# Nanobody substitutions against an ArsR-type helix-turn-helix protein

The target is a protein containing an ArsR-type helix-turn-helix domain. Its site is mostly helical, with adjoining loops and strands, and the binder is a nanobody (VHH). Every structure and binding effect described here is a computer prediction, not a measurement.

Target sequence: MAKYFPATSEVFQALGDPTRCAIVSALGHGEQSVSALAAPFDMALPSFMKHLAVLERCGLIRTSKLGRTRTCELVPDGLTQAGQWLASQRAMWEKRSDRMANFVENLHVEEQTHGKRRRRS

Starting nanobody: QVQLQESGGGLVQPGGSLRLSCAASGFTFSEKFMYWVRQAPGEGREWVSVIDADGSMIYYADSVKGRFTIARDNVKNTLYLLMDSLKSDDTAVYYCAADRDPNSTDLEDDHWGQGTQVTVSS

A model of the two together, with the target as the first chain:
Amino acid sequence: MAKYFPATSEVFQALGDPTRCAIVSALGHGEQSVSALAAPFDMALPSFMKHLAVLERCGLIRTSKLGRTRTCELVPDGLTQAGQWLASQRAMWEKRSDRMANFVENLHVEEQTHGKRRRRS
Amino acid sequence: QVQLQESGGGLVQPGGSLRLSCAASGFTFSEKFMYWVRQAPGEGREWVSVIDADGSMIYYADSVKGRFTIARDNVKNTLYLLMDSLKSDDTAVYYCAADRDPNSTDLEDDHWGQGTQVTVSS
């Protein structure tokens, strides 16, 4: 349980940066070398490599070495845990809202019931 | 404490060569990518070369490709920069740097040495 939540929070932290979102989007078109992936980003290569490290550490991308070329690709199920966590939160938020609405509705039914009895008297 | 100490700078004529060394301590050297940055007087910092933790992936800025060679010795915890065919444009303070914070992408947050002066002058 606890290990699951730290991994999910790392994914959200990683995607809380516009550069890393753009990197993930670029890799949606297929794997690319580090050099090719970095080319459209106007930043020093060490800075770009740090962004890749953040994404790799949280499991959204993986890198592999082929000869003298390092390639990056999306991890197919990298968003699964974060997506499941979001779905669970949305369901609980909807359930809590439904409980509040039902509670208010029950109060109105009780008030209407007491009012009807008094008017009949 | 993390320490990075550069050495090997000096005065050299155009076309000459220098070998810079960077002794590292206070962290697990073999687990960090390392890089060289240079800064000419009155200029911003310019990355020069990057080498990954095991030394198998190496990158150079276009301005130094074919002239500079980066290497590392993970047994001695030492980073090297062999500079050949030096030009006056290579005159700068050269800094050794190591990745510090896995959540920071600002290079100023990394570990930096004190720098070593390289002067290329006829």

Numbering is sequential along each chain, with no antibody scheme. In the starting design, which is the first lead, binder Phe33, Tyr35, Trp47, Val50, Tyr59 and Leu107 surround a nonpolar patch formed by target Leu45, Pro46 and Met49. Beside it, target Lys50 forms salt bridges with binder Asp99 and Asp110.

## CDR3 beside target Lys50

What does p.Asn103Leu + p.Leu107Gln do to the starting design?

The pair is predicted to be strongly deleterious. Binder Asn103 only grazes target Arg57, whereas Leu107 rests against target Pro46, Ser47 and Lys50. Polar glutamine may suit that position poorly, but the candidate has no reliable modelled pose, and neither substitution is tested alone.

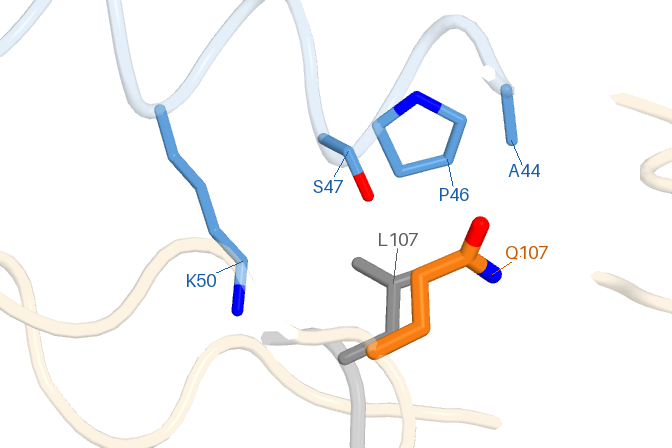
Binder p.Leu107Gln, with the old side chain gray, the new one orange, and target Ala44, Pro46, Ser47 and Lys50 blue. In every panel, a dashed line is a polar contact in that particular model; the text follows the consensus of the predictions, so the two can differ.

How does p.Leu107Val + p.Asp110Gly compare?

The calculation strongly disfavors it and cannot place the binder with confidence. Valine shortens the side chain lying against target Pro46, while glycine removes a carboxylate paired with target Lys50. Either loss could contribute.

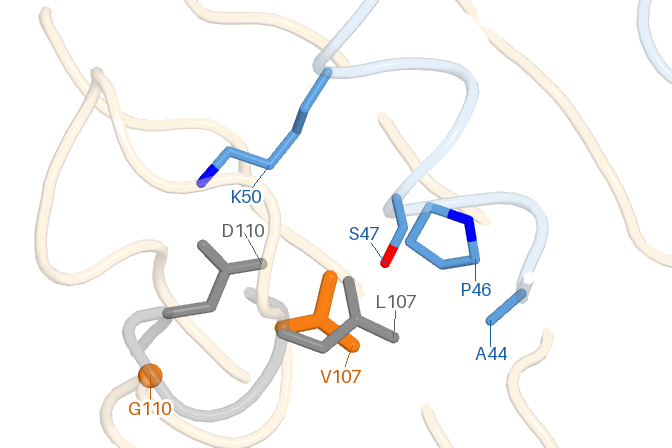
Binder p.Leu107Val + p.Asp110Gly beside target Ala44, Pro46, Ser47 and Lys50.

## CDR1 and CDR2 around target Pro46 and Met49

What follows from p.Tyr35Trp + p.Val50Thr?

This candidate is strongly disfavored, and its pose is uncertain. In the current lead, binder Tyr35 and Val50 both touch target Pro46, and Val50 also meets target Met49. A larger ring may crowd the proline, and threonine may put a hydroxyl in nonpolar surroundings.

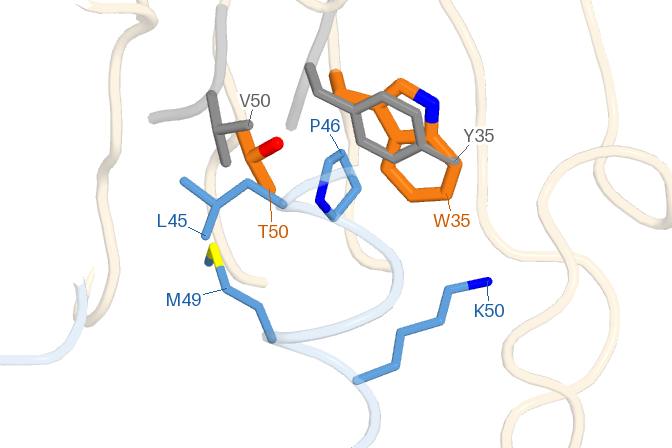
Binder p.Tyr35Trp + p.Val50Thr with target Leu45, Pro46, Met49 and Lys50.

What is the effect of p.Phe33Val alone?

It is predicted to be neutral, so the lead stays. Phenylalanine touches target Pro46 and Lys50, while valine keeps only Lys50. CDR3 gains hydrogen bonds to target Arg20 and Lys50 and loses one to Arg57. An aromatic ring appears dispensable at binder position 33.

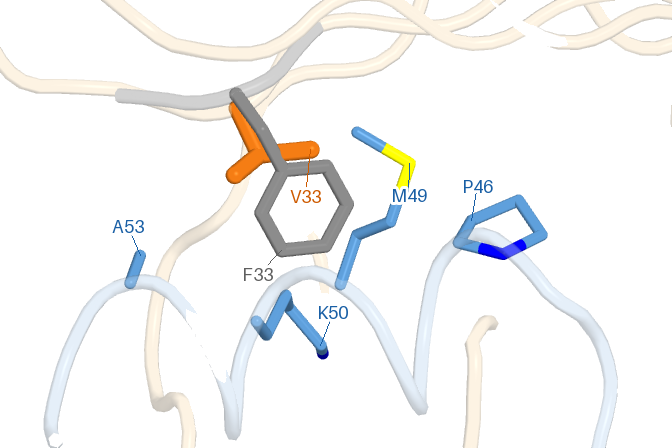
Binder p.Phe33Val near target Pro46, Met49, Lys50 and Ala53, with the old binder laid onto the new pose.

How does p.Phe33Leu + p.Asp52Trp fare?

The calculation favors it, and it becomes the current lead. Binder Leu33 meets target Met49 in place of Pro46 and Lys50. Binder Asp52 has no steady partner, but tryptophan there reaches target Met49, Leu52 and Ala53. Covering more nonpolar helix surface plausibly explains the gain, although the two substitutions are not separated. Binder Asn103 also gains a hydrogen bond to target Gln13.

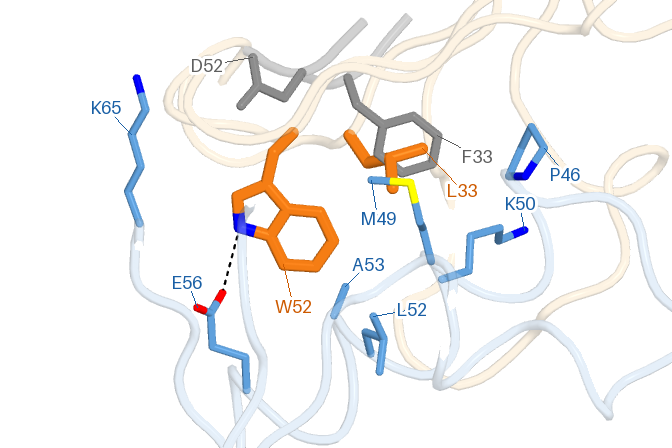
Binder p.Phe33Leu + p.Asp52Trp with target Pro46, Met49, Lys50, Leu52 and Ala53.

What happens when this lead receives p.Tyr59His + p.Asp110Ser?

The result is predicted to be strongly deleterious. Histidine keeps tyrosine's contacts with target Val34, Leu45 and Met49 and adds a hydrogen bond to Ser35. Binder Ser110 offers target Lys50 a hydrogen bond in place of a salt bridge. The lost charge pairing is the likelier cause, though the pair cannot establish that.

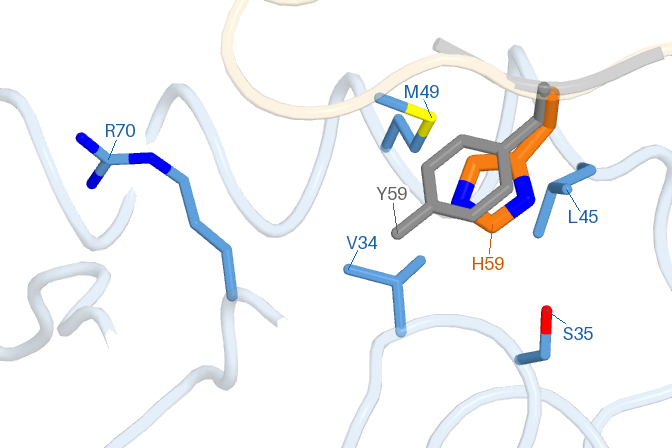
Binder p.Tyr59His among target Val34, Ser35, Leu45, Met49 and Arg70.

Where does p.Tyr35Met rank?

It is disfavored by the calculation. Tyrosine sits against target Pro46, whereas methionine only brushes Pro46 and Lys50. Binder Leu107 also loses target Pro46, and binder Trp47 loses target Ala44, suggesting that the rigid ring supports neighboring packing better than a flexible chain does.

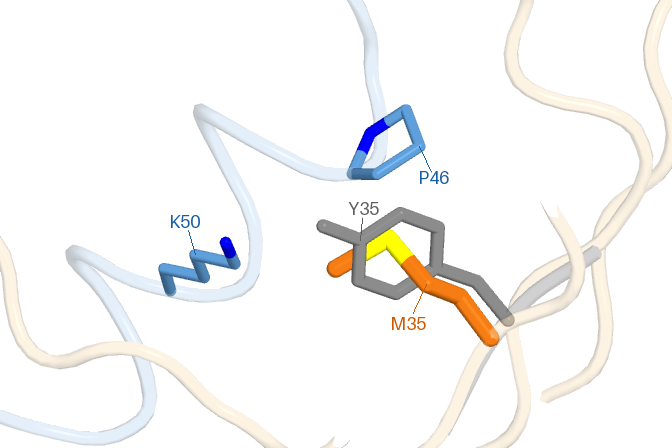
Binder p.Tyr35Met beside target Pro46 and Lys50.

And p.Tyr35Arg, at the same position?

Arginine is predicted to be strongly deleterious, with no dependable pose. Target Pro46 gives tyrosine a nonpolar ring to lie against but offers nothing to balance a positive charge, which probably makes arginine costly here.

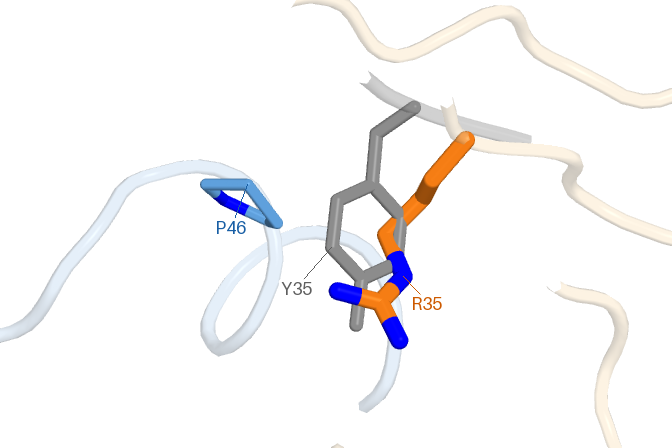
Binder p.Tyr35Arg beside target Pro46.

What does the calculation make of p.Ser56Asp + p.Asp110Leu?

It strongly disfavors the pair and finds no convincing pose. In the current lead, binder Ser56 has a backbone hydrogen bond with target Arg70. Aspartate might seem to suit that arginine, but leucine at binder position 110 cannot keep the salt bridge to target Lys50. Their separate effects are unknown.

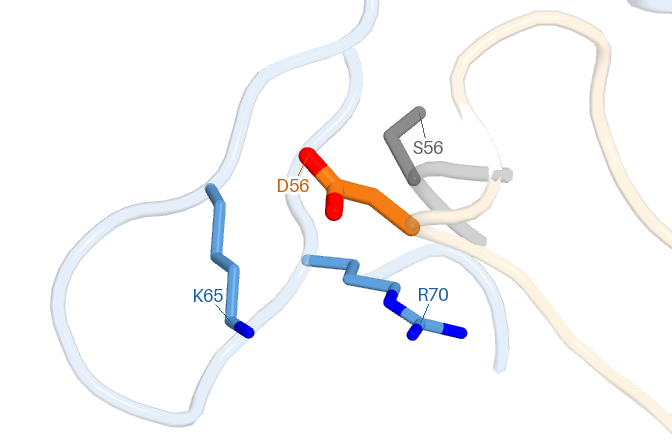
Binder p.Ser56Asp near target Lys65 and Arg70.

How does the lead respond to p.Val50Trp + p.Asn103Asp?

The combination is predicted to be strongly deleterious, leaving the pose unresolved. Binder Val50 fits against target Pro46 and Met49, where tryptophan may be too bulky. Aspartate also replaces the amide that hydrogen-bonds to target Gln13, so size need not be the whole explanation.

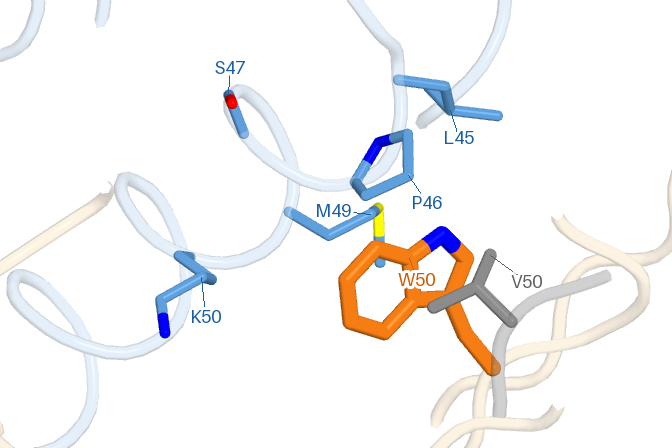
Binder p.Val50Trp with target Leu45, Pro46, Ser47, Met49 and Lys50.

## The flanks at target His51 and Val34

What comes of p.Thr105Ser?

It is predicted to be neutral and is not carried forward. Binder Thr105 touches target Lys50 and His51, hydrogen-bonding to the latter. Serine still touches His51 and has a backbone hydrogen bond with target Ser47, so threonine's methyl group seems to matter little.

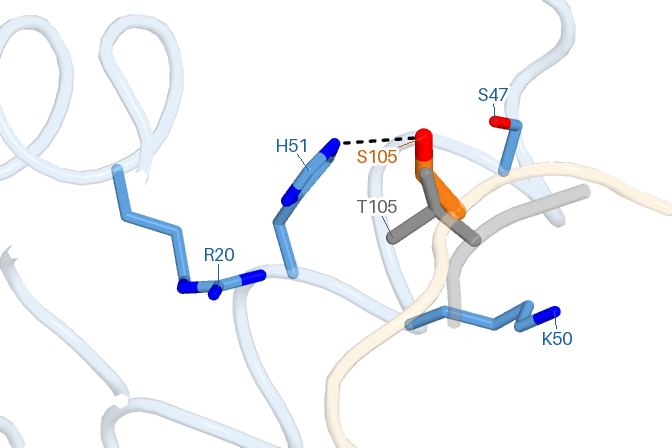
Binder p.Thr105Ser near target Arg20, Ser47, Lys50 and His51.

How does p.Tyr59Gly compare with the current lead?

The calculation finds it neutral, and tyrosine stays. Glycine gives up most of the ring's contact with target Val34, Leu45 and Met49. However, binder Val50 now reaches target Leu45 and binder Met57 reaches target Val34, so neighbors may compensate.

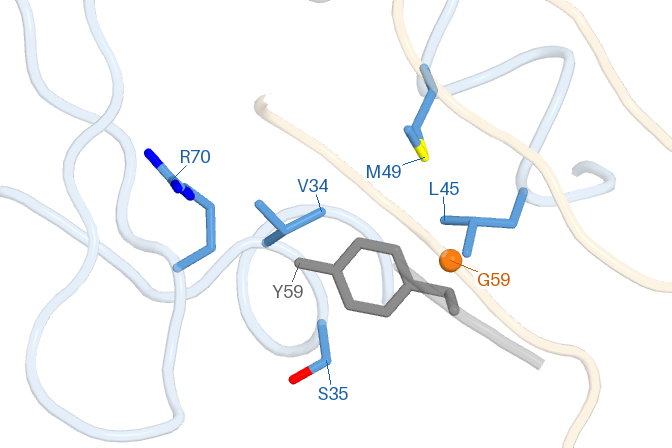
Binder p.Tyr59Gly with target Val34, Ser35, Leu45, Met49 and Arg70.

What about p.Thr105Glu?

This substitution is predicted to be beneficial and joins the current lead. Like threonine, glutamate hydrogen-bonds to target His51, but it also bonds to target Thr19 and lies against Met43, while giving up contact with Lys50. Its longer reach to polar partners apparently outweighs the nearby negative charge of target Asp17.

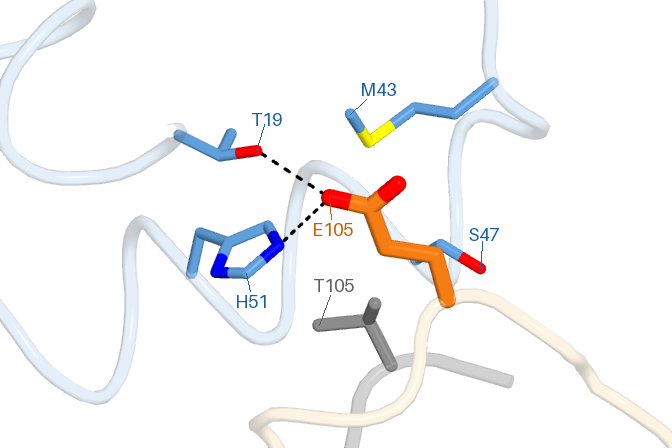
Binder p.Thr105Glu near target Thr19, Met43, Ser47 and His51, with the old binder laid onto the new pose.

## Along the target helix and the neighboring strand

What is the outcome of p.Tyr35Arg + p.Ser56Asp?

The candidate is strongly disfavored and cannot be placed reliably. It alters both the ring against target Pro46 and the residue with a backbone hydrogen bond to target Arg70. Since p.Tyr35Arg alone is strongly disfavored in an earlier lead, it could suffice here, leaving the effect of p.Ser56Asp open.

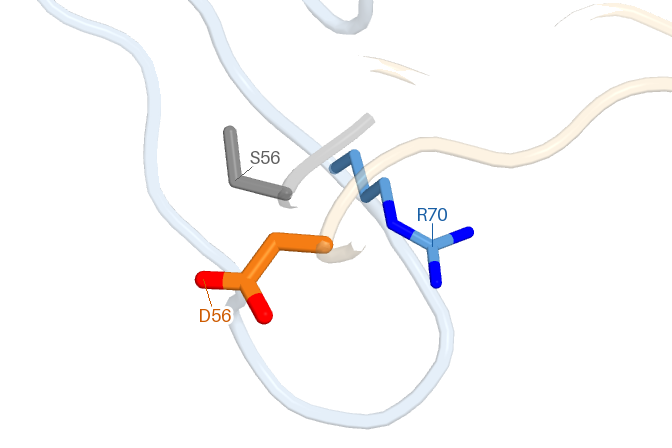
Binder p.Ser56Asp beside target Arg70.

Where does p.Leu33Gln + p.Tyr59Leu fall?

It is predicted to be deleterious. Binder Gln33 keeps target Met49, loses Lys50 and hydrogen-bonds to the backbone of Pro46. Binder Leu59 retains tyrosine's partners and adds target Arg70, while binder Pro102 loses target Val54. These contacts do not clearly explain the result, though partly burying a polar amide at position 33 may carry a cost.

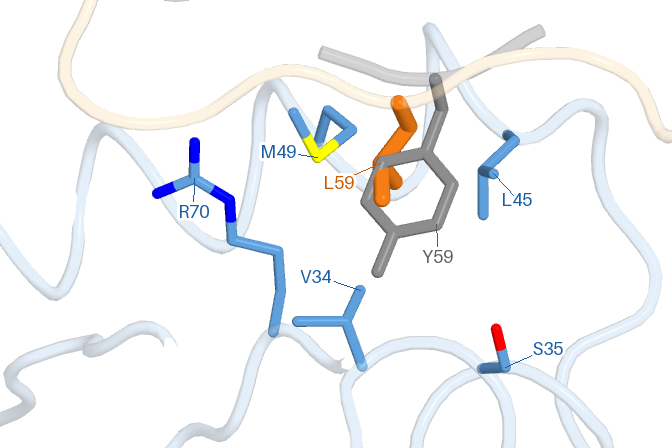
Binder p.Tyr59Leu among target Val34, Ser35, Leu45, Met49 and Arg70.

What does p.Asp99Pro + p.Pro102Val do?

The pair is favored by the calculation and carried forward. Binder Pro99 still touches target Lys50 but forfeits aspartate's salt bridge, and binder Val102 keeps proline's contact with target Val54. New hydrogen bonds link binder Asp101 to target Lys50, through backbone, and binder Trp52 to target Glu56, while a few CDR2 contacts disappear. Relocating the proline may shape CDR3 more suitably, but neither substitution can be credited alone.

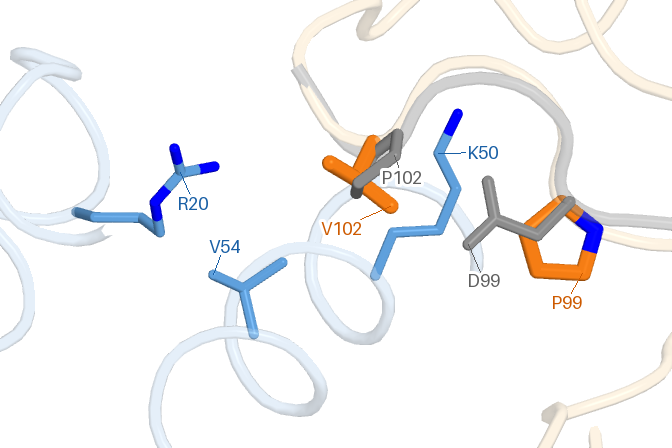
Binder p.Asp99Pro + p.Pro102Val with target Arg20, Lys50 and Val54.

## The whole interface

The best candidate carries p.Phe33Leu + p.Asp52Trp + p.Asp99Pro + p.Pro102Val + p.Thr105Glu. The calculation strongly favors it over the start and models its interface with confidence.

Its sequence: QVQLQESGGGLVQPGGSLRLSCAASGFTFSEKLMYWVRQAPGEGREWVSVIWADGSMIYYADSVKGRFTIARDNVKNTLYLLMDSLKSDDTAVYYCAAPRDVNSEDLEDDHWGQGTQVTVSS

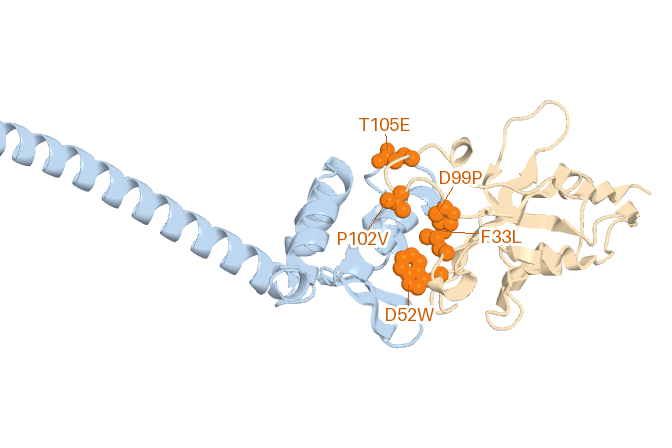
The final complex, with the target pale blue, the binder pale orange and side chains that differ from the start as orange spheres.

The predictions favor a close nonpolar fit around target Pro46 and Met49, supplied by binder Leu33, Tyr35, Trp47 and Val50, with a large aromatic at position 52 extending to target Leu52 and Ala53. Binder Tyr35 has the clearest support, as both single replacements are disfavored. Binder position 33 accepts several nonpolar side chains, and the ring at 59 appears dispensable.

In CDR3, the predictions favor glutamate at 105, reaching target Thr19 and His51, and Pro99 together with Val102. The salt bridge from binder position 99 can be surrendered in that pairing, whereas every candidate lacking Asp110, the other acidic partner of target Lys50, is strongly disfavored.

The clearest things to avoid are a positive charge or a flexible chain at binder position 35. The predictions also argue against replacing binder Val50, Leu107 or Asp110, although that evidence comes only from paired substitutions.